# Shaping an antibody Fv against the alkaline proteinase inhibitor of Yersinia ruckeri

An arginine sits on a strand of the Yersinia ruckeri alkaline proteinase inhibitor, offering a positive charge on a surface that also carries methionine, phenylalanine and the leucines of the N-terminal tail. This protein was the target for an antibody Fv, mutated by a script that built each candidate on the running best. All structures were computed, and every effect on binding was a judgment drawn from the modelled interface, with nothing measured.

Target sequence: SSLVLPKVGDLSGQWQLQLNVSGAKICDIELKNTPITPDLIWHASGDTDCLSQLLGSAPQGWRPTPDGIMLTDETGSAVAFFERAQNGYENTLPDDAGVIVLRRVQE

Starting Fv: VH: EVQLVESGGGLVQPGGSLKLSCAASGFTFSNKTMNWVRQAPGKGLEWVARIYGKSNGYDTYYADSVKDRFTISRDDSKNTAYLQMNNLKTEDTAVYYCARSLFSDKDLRFYWGQGTLVTVSS VL: QTVVTQEPSLTVSPGGTVTLTCGSSTGAVAYKYEANWVQQKPGQAPRGLIGSYTNRASGTPARFSGSLLGGKAALTLSGVQPEDEAEYYCLLQTTKGAVFGGGTKLTVL

Computed backbone of the complex, before any changes:
């Protein structure tokens, strides 16, 4: 059978965003298993001020993609995209301005 | 400005080989997923192959129609993706496009080159 | 193998509304695939319109909207313009591959 997108249940939980430079602020975000739009967009929530400063706006939703994780607004429009990487998920900023890392919080 | 320029197409006999290039500019190439898509004359689009970026270990995948005959590769130091095509068949005749990120970019633009024609004929 | 099905052709009057659909032989598309819409005009390279079911690409007019409808991906054009006459391809993707639909030829008359 064909492979499908990564399962929402495998990606939901507590995550952190951080620009990959020394001393950068860590933003907490939860990728929830609760849909905004059934089968398409799921709730995301976290430190709104931190996320807005880091990403330009605070995401309200998320969805898995073949390449990674898309953080979205409440309508599903993209806020930021994080590609799968060996150590989590990464958003490589243009012009060598750095990499934002999306990493699962270990319990 | 994002640009993708394909080259290397031409006329080749069945059983022959050809290597296509896709020169990229205007973005950070090493972290982007690259794809080849083809279109036979008068026909629809057909996905051919995908290569992931450095962060994903350069994993590759192929359509069943070309598996074991085509090899996708990339050279990040040259900002170039490649498609090595072996044992070519007449049904491989098509315009070959390279495309960046068919599905997952923040601005959601699917950047396509202008295509390069491959003709497989006796 | 997965077959992606689109209407072969549709006709709409200028100013009208039309919805194109994209279904999979494996059943409902949600959870299984990432869906994209691509426009191609005669003699031109393809151009991305909609990514991730609903997200308009930069430069895509607001009259184009993408959605999930009855287990299929859908592209709705509201207030169709003559320049929208084109072929529209649906692309269903997974981590390991992708399949285009056969395309819908949209005629505006």

Binder residues carry the prefix VH or VL, and unprefixed residues belong to the target. Numbering runs sequentially along each chain and follows no antibody scheme.

## CDR-L1 and the heavy-chain loops

The first candidate carried VL K32->P in CDR-L1. The starting Fv could not be placed reliably on the target, so the lysine had no assignable partners. The variant was predicted to bind just as poorly and was set aside. Proline restricts a loop's backbone, but here it produced no settled complex.

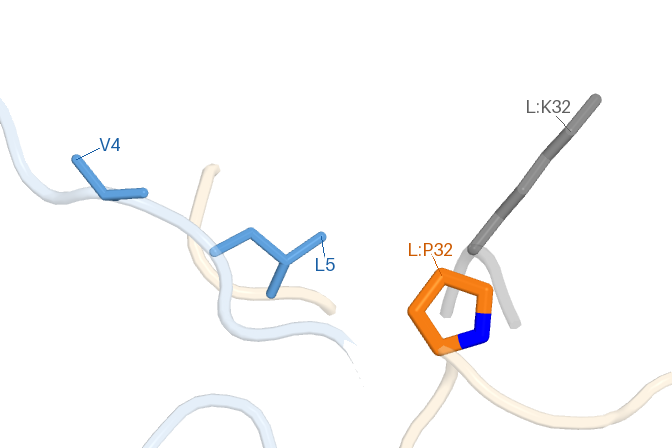
VL K32->P is shown near V4 and L5, with the old side chain gray, the new one orange and target residues blue. In every panel, a dashed line is a polar contact in that particular model; the discussion ignores those that don't recur across predictions.

The next candidate combined VH F103->Y in CDR-H3, VL A30->T in CDR-L1 and VL T94->S in CDR-L3, again with no earlier contacts to compare. It was computed to be a better binder and became the running best. The Fv now had a defined position, with VH Y103 against T65, P66, D67 and F81, VL T30 against D39, and VL S94 against V4. Tyrosine plausibly suited that mixed polar and nonpolar patch, although any of the mutations could have been responsible.

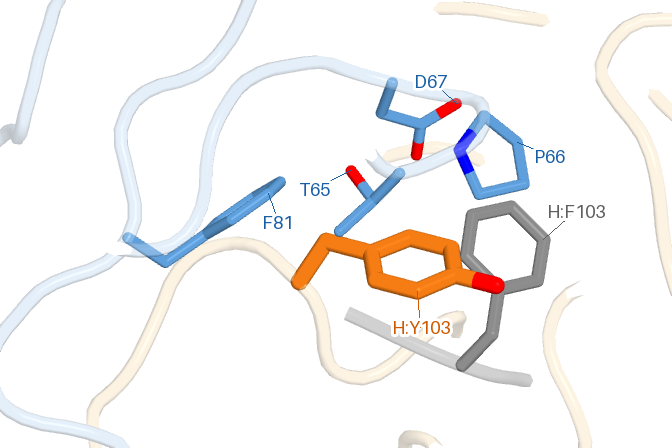
VH F103->Y is shown with T65, P66, D67 and F81, the earlier binder overlaid on the new pose.

VH S55->A and VH N56->D then altered CDR-H2 residues that lay against A85 and R84, respectively, while VH Y103->F removed the hydroxyl from the ring beside D67. Predicted recognition of the target was poorer, and the mutations were dropped. The Fv no longer docked convincingly, which left the lost hydroxyls and the added charge as inseparable suspects.

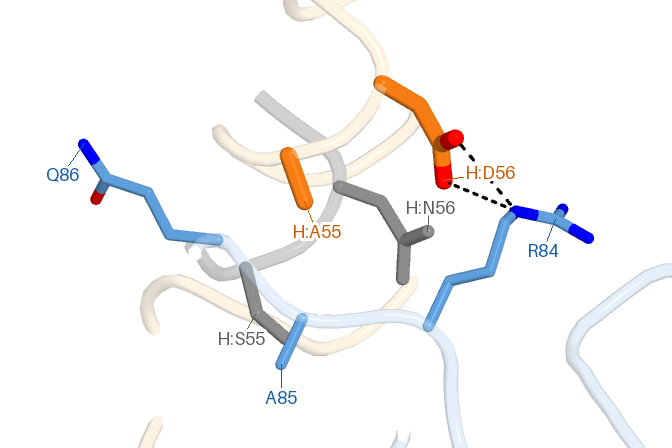
VH S55->A and VH N56->D are shown beside R84, A85 and Q86.

## The central strands and the N-terminal tail

Three light-chain mutations came together: VL Y33->L, VL S52->Y and VL Y53->L. VL Y33 had grazed V4 and L5. In CDR-L2, VL S52 had hydrogen-bonded to R63 and touched M70, and VL Y53 had rested on L40. This interface was predicted to bind better, and all three mutations were carried forward.

VL Y52 kept a backbone hydrogen bond to R63 and covered T65 as well as M70. VL L53 stayed on L40, whereas VL L33 had no lasting contact. The Fv shifted, bringing VH Y52 and VH N56 onto L3 and VL Y31 onto L5, at the cost of hydrogen bonds to D67 and V4. Broader nonpolar contact may have outweighed those losses.

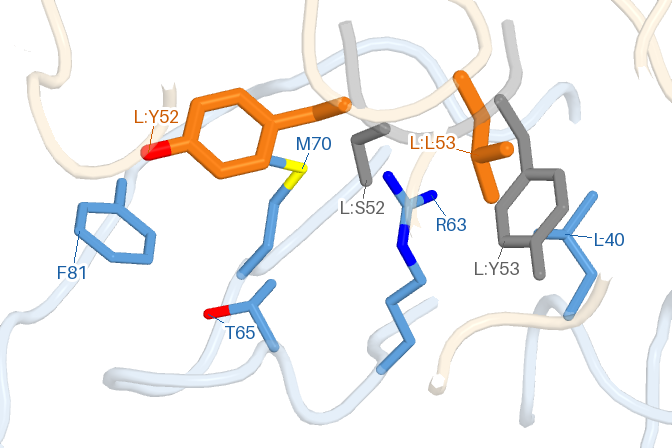
VL S52->Y and VL Y53->L are shown with L40, R63, T65, M70 and F81.

VH Y52->W enlarged the CDR-H2 ring that lay on L3. The prediction was a roughly neutral change, so tyrosine stayed. Tryptophan reached both L3 and D67, while VL E34 lost contact with P66. The extra ring area apparently offered no net advantage.

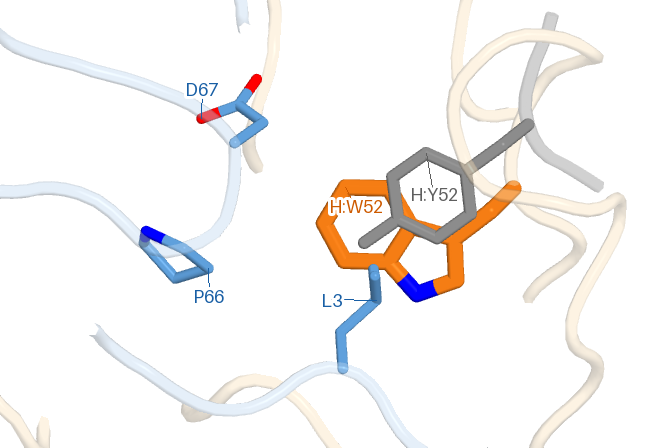
VH Y52->W is shown with L3, P66 and D67.

Another candidate joined VH S104->D, VL T54->I and VL T95->V. The serine had hydrogen-bonded to D67, VL T54 had bonded to the G76 backbone, and VL T95 had touched L3 and P66. Modelled recognition was about the same, and the running best stood. In a shifted pose, the aspartate found no steady partner, the isoleucine met L40 and G76, and the valine kept the threonine's contacts. New heavy-chain hydrogen bonds to T92 and the D95 backbone may have offset those surrendered.

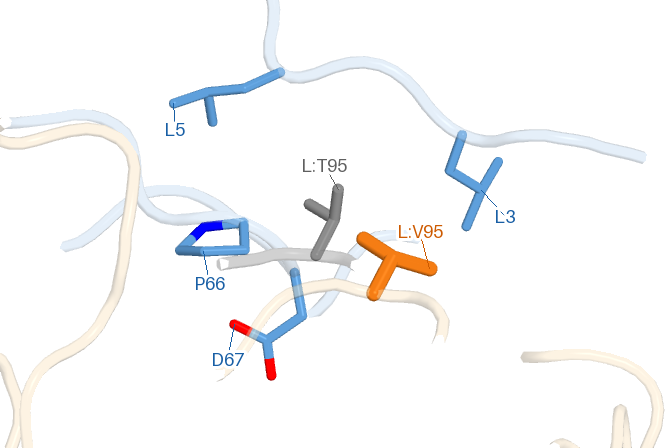
VL T95->V is shown with L3, L5, P66 and D67.

## The light-chain rim around L5 and L40

VL T30->Y, VL Y31->W and VL L53->Q were tried next. VL T30 had only brushed D39, and VL L53 had leaned on L40. VL Y31 had nestled against L5, W42 and P64, its backbone bonded to that of D39. The variant was predicted to bind far worse and was discarded. No dependable pose remained. Larger rings may have crowded CDR-L1, or glutamine may have been too polar for L40.

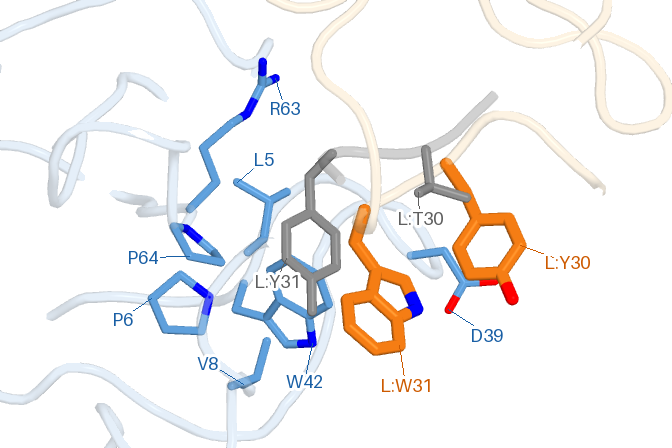
VL Y31->W and VL T30->Y are shown with target residues including L5, D39, W42 and P64.

The following candidate carried VL K32->E, VL L53->F and VL T95->V, at positions that had touched L5, L40, and L3 with P66, respectively. It was computed to be a comparable binder and was not adopted. Glutamate only skimmed L5, phenylalanine retained L40, and valine contacted L3, V4, L5 and P66. Wider coverage of the tail by CDR-L3 may have been balanced by VH Y103 and VL E34 leaving P66.

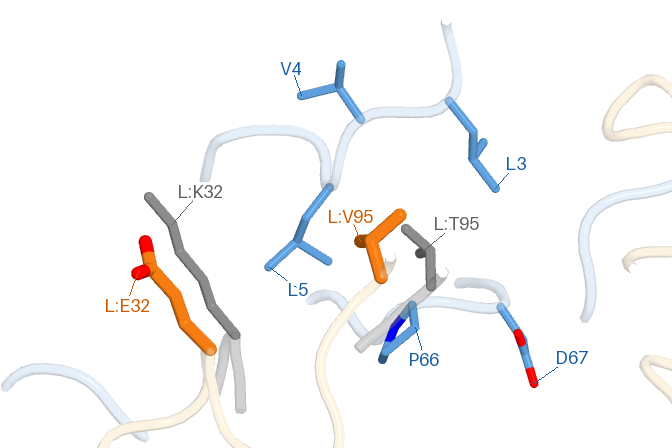
VL T95->V and VL K32->E are shown with L3, V4, L5, P66 and D67.

VH D105->G, VL L53->F and VL N55->D were then combined. VH D105 had lacked a steady partner, VL L53 had touched L40, and VL N55 had lain against S77 and A78, bonding to the latter's backbone. Predicted recognition was slightly poorer, so the running best was kept. Both light-chain replacements preserved their contacts, and the glycine grazed F81, N91 and T92. Elsewhere, the salt bridge from VL E34 to R63 disappeared, a possible cost that could not be traced to one mutation.

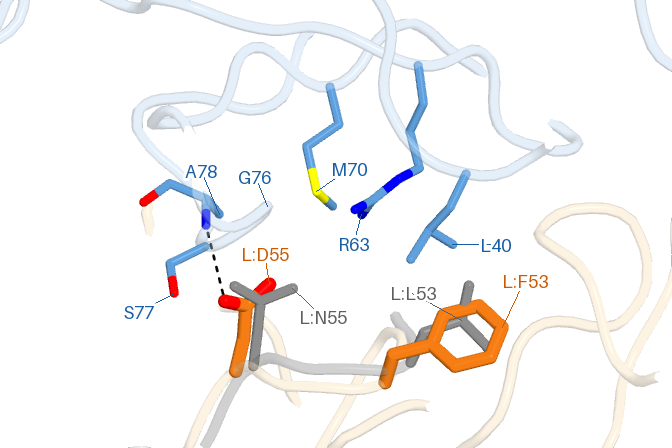
VL N55->D and VL L53->F are shown with L40, R63, M70, G76, S77 and A78.

The next set was VH D59->L, VL E34->D and VL L53->F. VH D59 had lightly touched S1, S2 and L3, VL E34 had paired with R63 and rested on P66, and VL L53 had met L40. Binding was predicted to be far worse, and the set was rejected. No reliable complex remained to inspect. Aspartate keeps glutamate's charge but is one methylene shorter, so it may have failed to reach R63, though the new VH leucine could also have contributed.

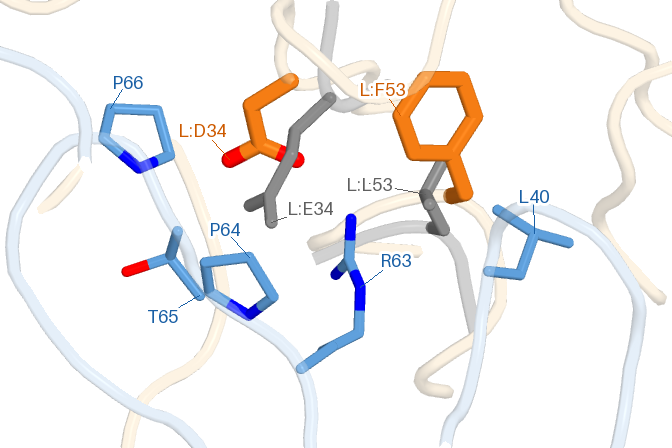
VL E34->D and VL L53->F are shown with L40, R63, P64, T65 and P66.

VH Y103->F and VL K32->P reappeared alongside VL T95->I. The tyrosine had contacted P66 and D67, the lysine L5, and the threonine L3 and P66. This candidate was computed to be a better binder and became the running best.

VH F103 touched D67, VL P32 stayed on L5, and VL I95 lay against L3 and L5. VL Y31 moved from L5 and W42 to P6 and T65, gaining a hydrogen bond to the P6 backbone. Isoleucine and proline plausibly suited the leucine-rich tail, although no mutation was isolated. Two of the three had appeared in discarded candidates, a reminder that a substitution is always judged in a particular background.

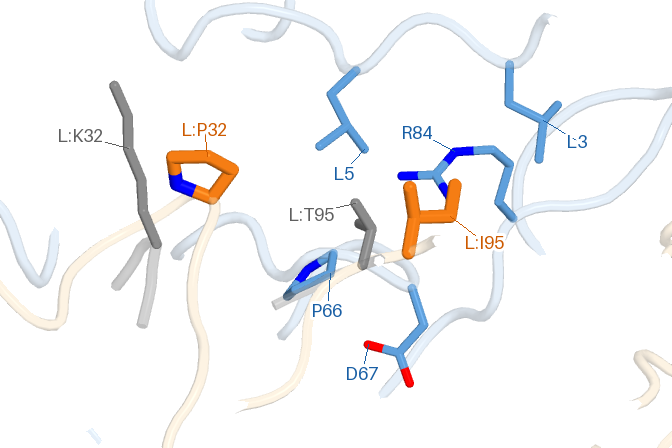
VL T95->I and VL K32->P are shown with L3, L5, P66, D67 and R84.

## CDR-L2 and the surface around M70

VH T33->A, VL Y52->S and VL N55->D followed. VH T33 had made no persistent contact, and VL N55 had bonded to the A78 backbone. VL Y52 had covered T65, M70 and F81, with a hydrogen bond to D67 and a backbone bond to R63. Modelled recognition was probably poorer, and the candidate was passed over. Alanine remained unengaged, while aspartate kept the A78 bond and touched M70 and A78. Serine held only R63 and M70, suggesting that the missing ring mattered.

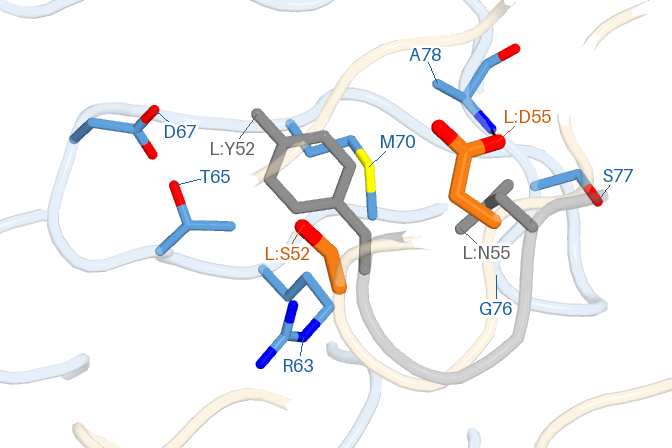
VL Y52->S and VL N55->D are shown with target residues including R63, T65, D67, M70 and A78.

VL L53->F was then tested alone, at the leucine resting on L40. The interface was predicted to bind about as well, and leucine was retained. Phenylalanine also rested on L40, so this position seemed to accept either hydrophobic shape. That made it a less likely cause of the earlier declines.

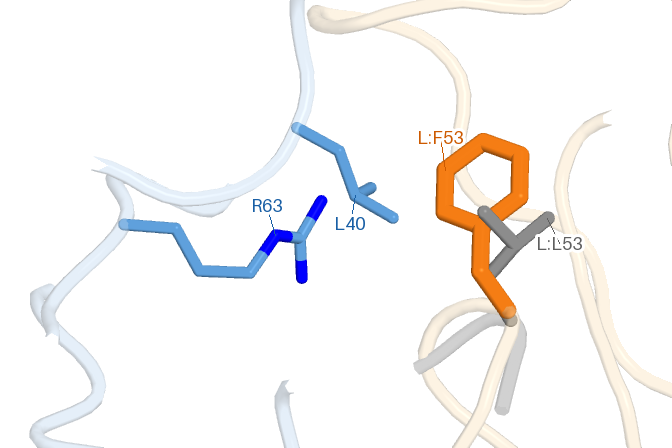
VL L53->F is shown with L40 and R63.

VL Y52->S was likewise made alone, replacing the residue that spanned R63, T65, D67, M70 and F81. The computed result was a worse binder, so tyrosine stayed. Serine made only glancing contact with R63, T65 and M70. This comparison isolated the tyrosine's value, which probably lay in a ring that covered nonpolar surface while carrying a hydroxyl out to D67.

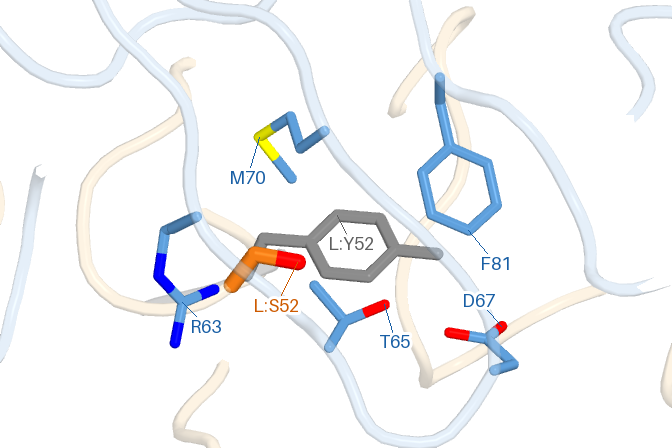
VL Y52->S is shown with R63, T65, D67, M70 and F81.

## CDR-H3 and the neighbouring light-chain loops

Another candidate carried VH K106->A, VL P32->F and VL T54->L. The lysine had hydrogen-bonded to the V79 backbone, the proline had sat on L5, and the threonine had brushed G76. Predicted recognition was far poorer, and none was kept. The Fv lost its defined placement. Removal of the lysine's bond or added bulk in the light-chain loops could have been responsible, but there were no contacts to decide between them.

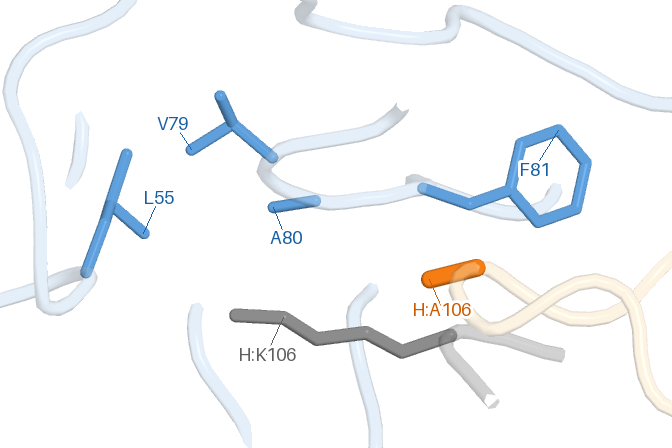
VH K106->A is shown with target residues L55, V79, A80 and F81.

VL T30->H, VL E34->S and VL Y52->N changed a marginal neighbour of D39, the salt-bridge partner of R63 and the ring over T65, M70 and F81. This variant was predicted to bind far worse and was abandoned. It had no trustworthy pose, plausibly because serine lacked the charge to pair with R63 and asparagine could not replace the aromatic surface.

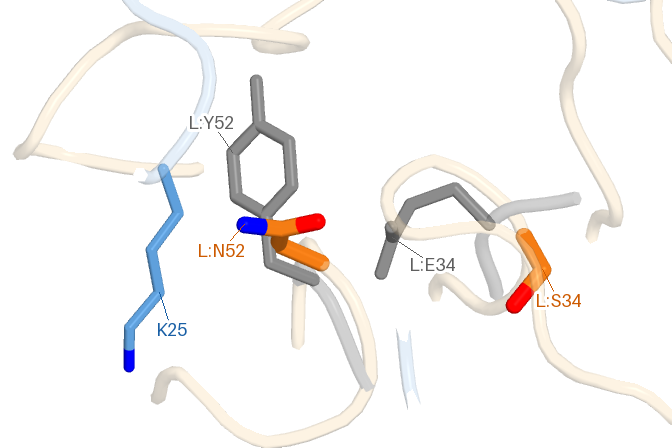
VL Y52->N and VL E34->S are shown with target K25, the earlier binder overlaid on the new pose.

VH D105->G was made alone, at a CDR-H3 aspartate with no stable target contact. It was computed to be a better binder and became the running best. The glycine's backbone hydrogen-bonded to N91 and to the backbone of T92. VH F103 moved from D67 onto M70, A78 and F81, while VL L53 left L40.

Glycine's small size and flexibility probably let the main chain approach the target strand and gave the phenylalanine a more hydrophobic seat. The same mutation had belonged to a slightly poorer candidate earlier, so its benefit apparently depended on the background or the accompanying mutations.

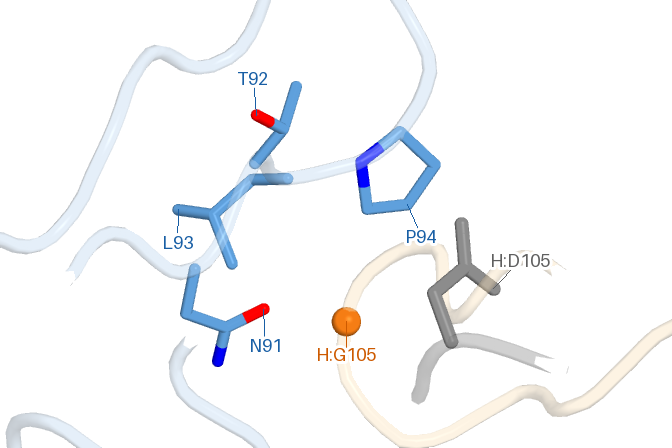
VH D105->G is shown with N91, T92, L93 and P94, the earlier binder overlaid on the new pose.

## The whole interface

That last candidate was the best overall, predicted to bind far better than the start, with moderate confidence in its modelled interface. It carried VH D105->G and, in VL, A30->T, K32->P, Y33->L, S52->Y, Y53->L, T94->S and T95->I. VH position 103 had returned to its original phenylalanine.

Final Fv: VH: EVQLVESGGGLVQPGGSLKLSCAASGFTFSNKTMNWVRQAPGKGLEWVARIYGKSNGYDTYYADSVKDRFTISRDDSKNTAYLQMNNLKTEDTAVYYCARSLFSGKDLRFYWGQGTLVTVSS VL: QTVVTQEPSLTVSPGGTVTLTCGSSTGAVTYPLEANWVQQKPGQAPRGLIGYLTNRASGTPARFSGSLLGGKAALTLSGVQPEDEAEYYCLLQSIKGAVFGGGTKLTVL

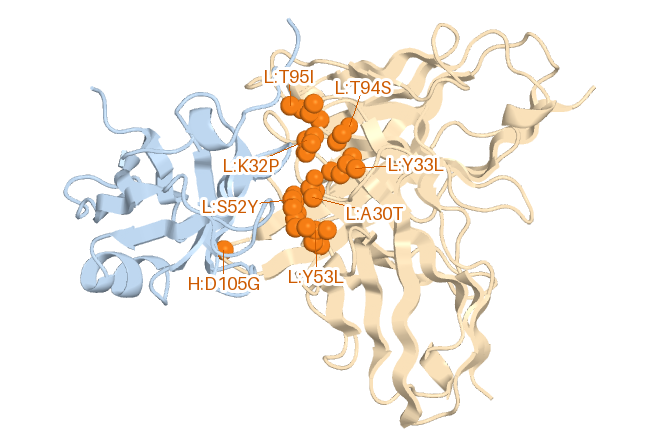
The whole complex is shown with the target pale blue, the binder pale orange and side chains that differ from the start as orange spheres.

The predictions favored an aromatic centre, with VL Y52 and VH F103 covering M70 and F81, the tyrosine also bonding to D67, and VL E34 pairing with R63. Along the target's tail they favored nonpolar and aromatic side chains: VL Y31, VL P32, VL I95 and VH Y52. In CDR-H3, VH G105 allowed backbone bonds to N91 and T92, and VH K106 lay on V79. Salt bridges from VH K32 and VH R100 to E83 completed the charge pairing, though neither was tested by mutation.

Single mutations gave the firmest support to tyrosine at VL 52 and glycine at VH 105, and showed no predicted gain from larger side chains at VH 52 or VL 53. The predictions argued against shrinking VL Y52. They also disfavored combinations that shortened or neutralized VL E34, put bulkier rings at VL 30 to 32, removed the VH K106 side chain, or altered VH S55 and VH N56, although the blame within each combination remained unresolved.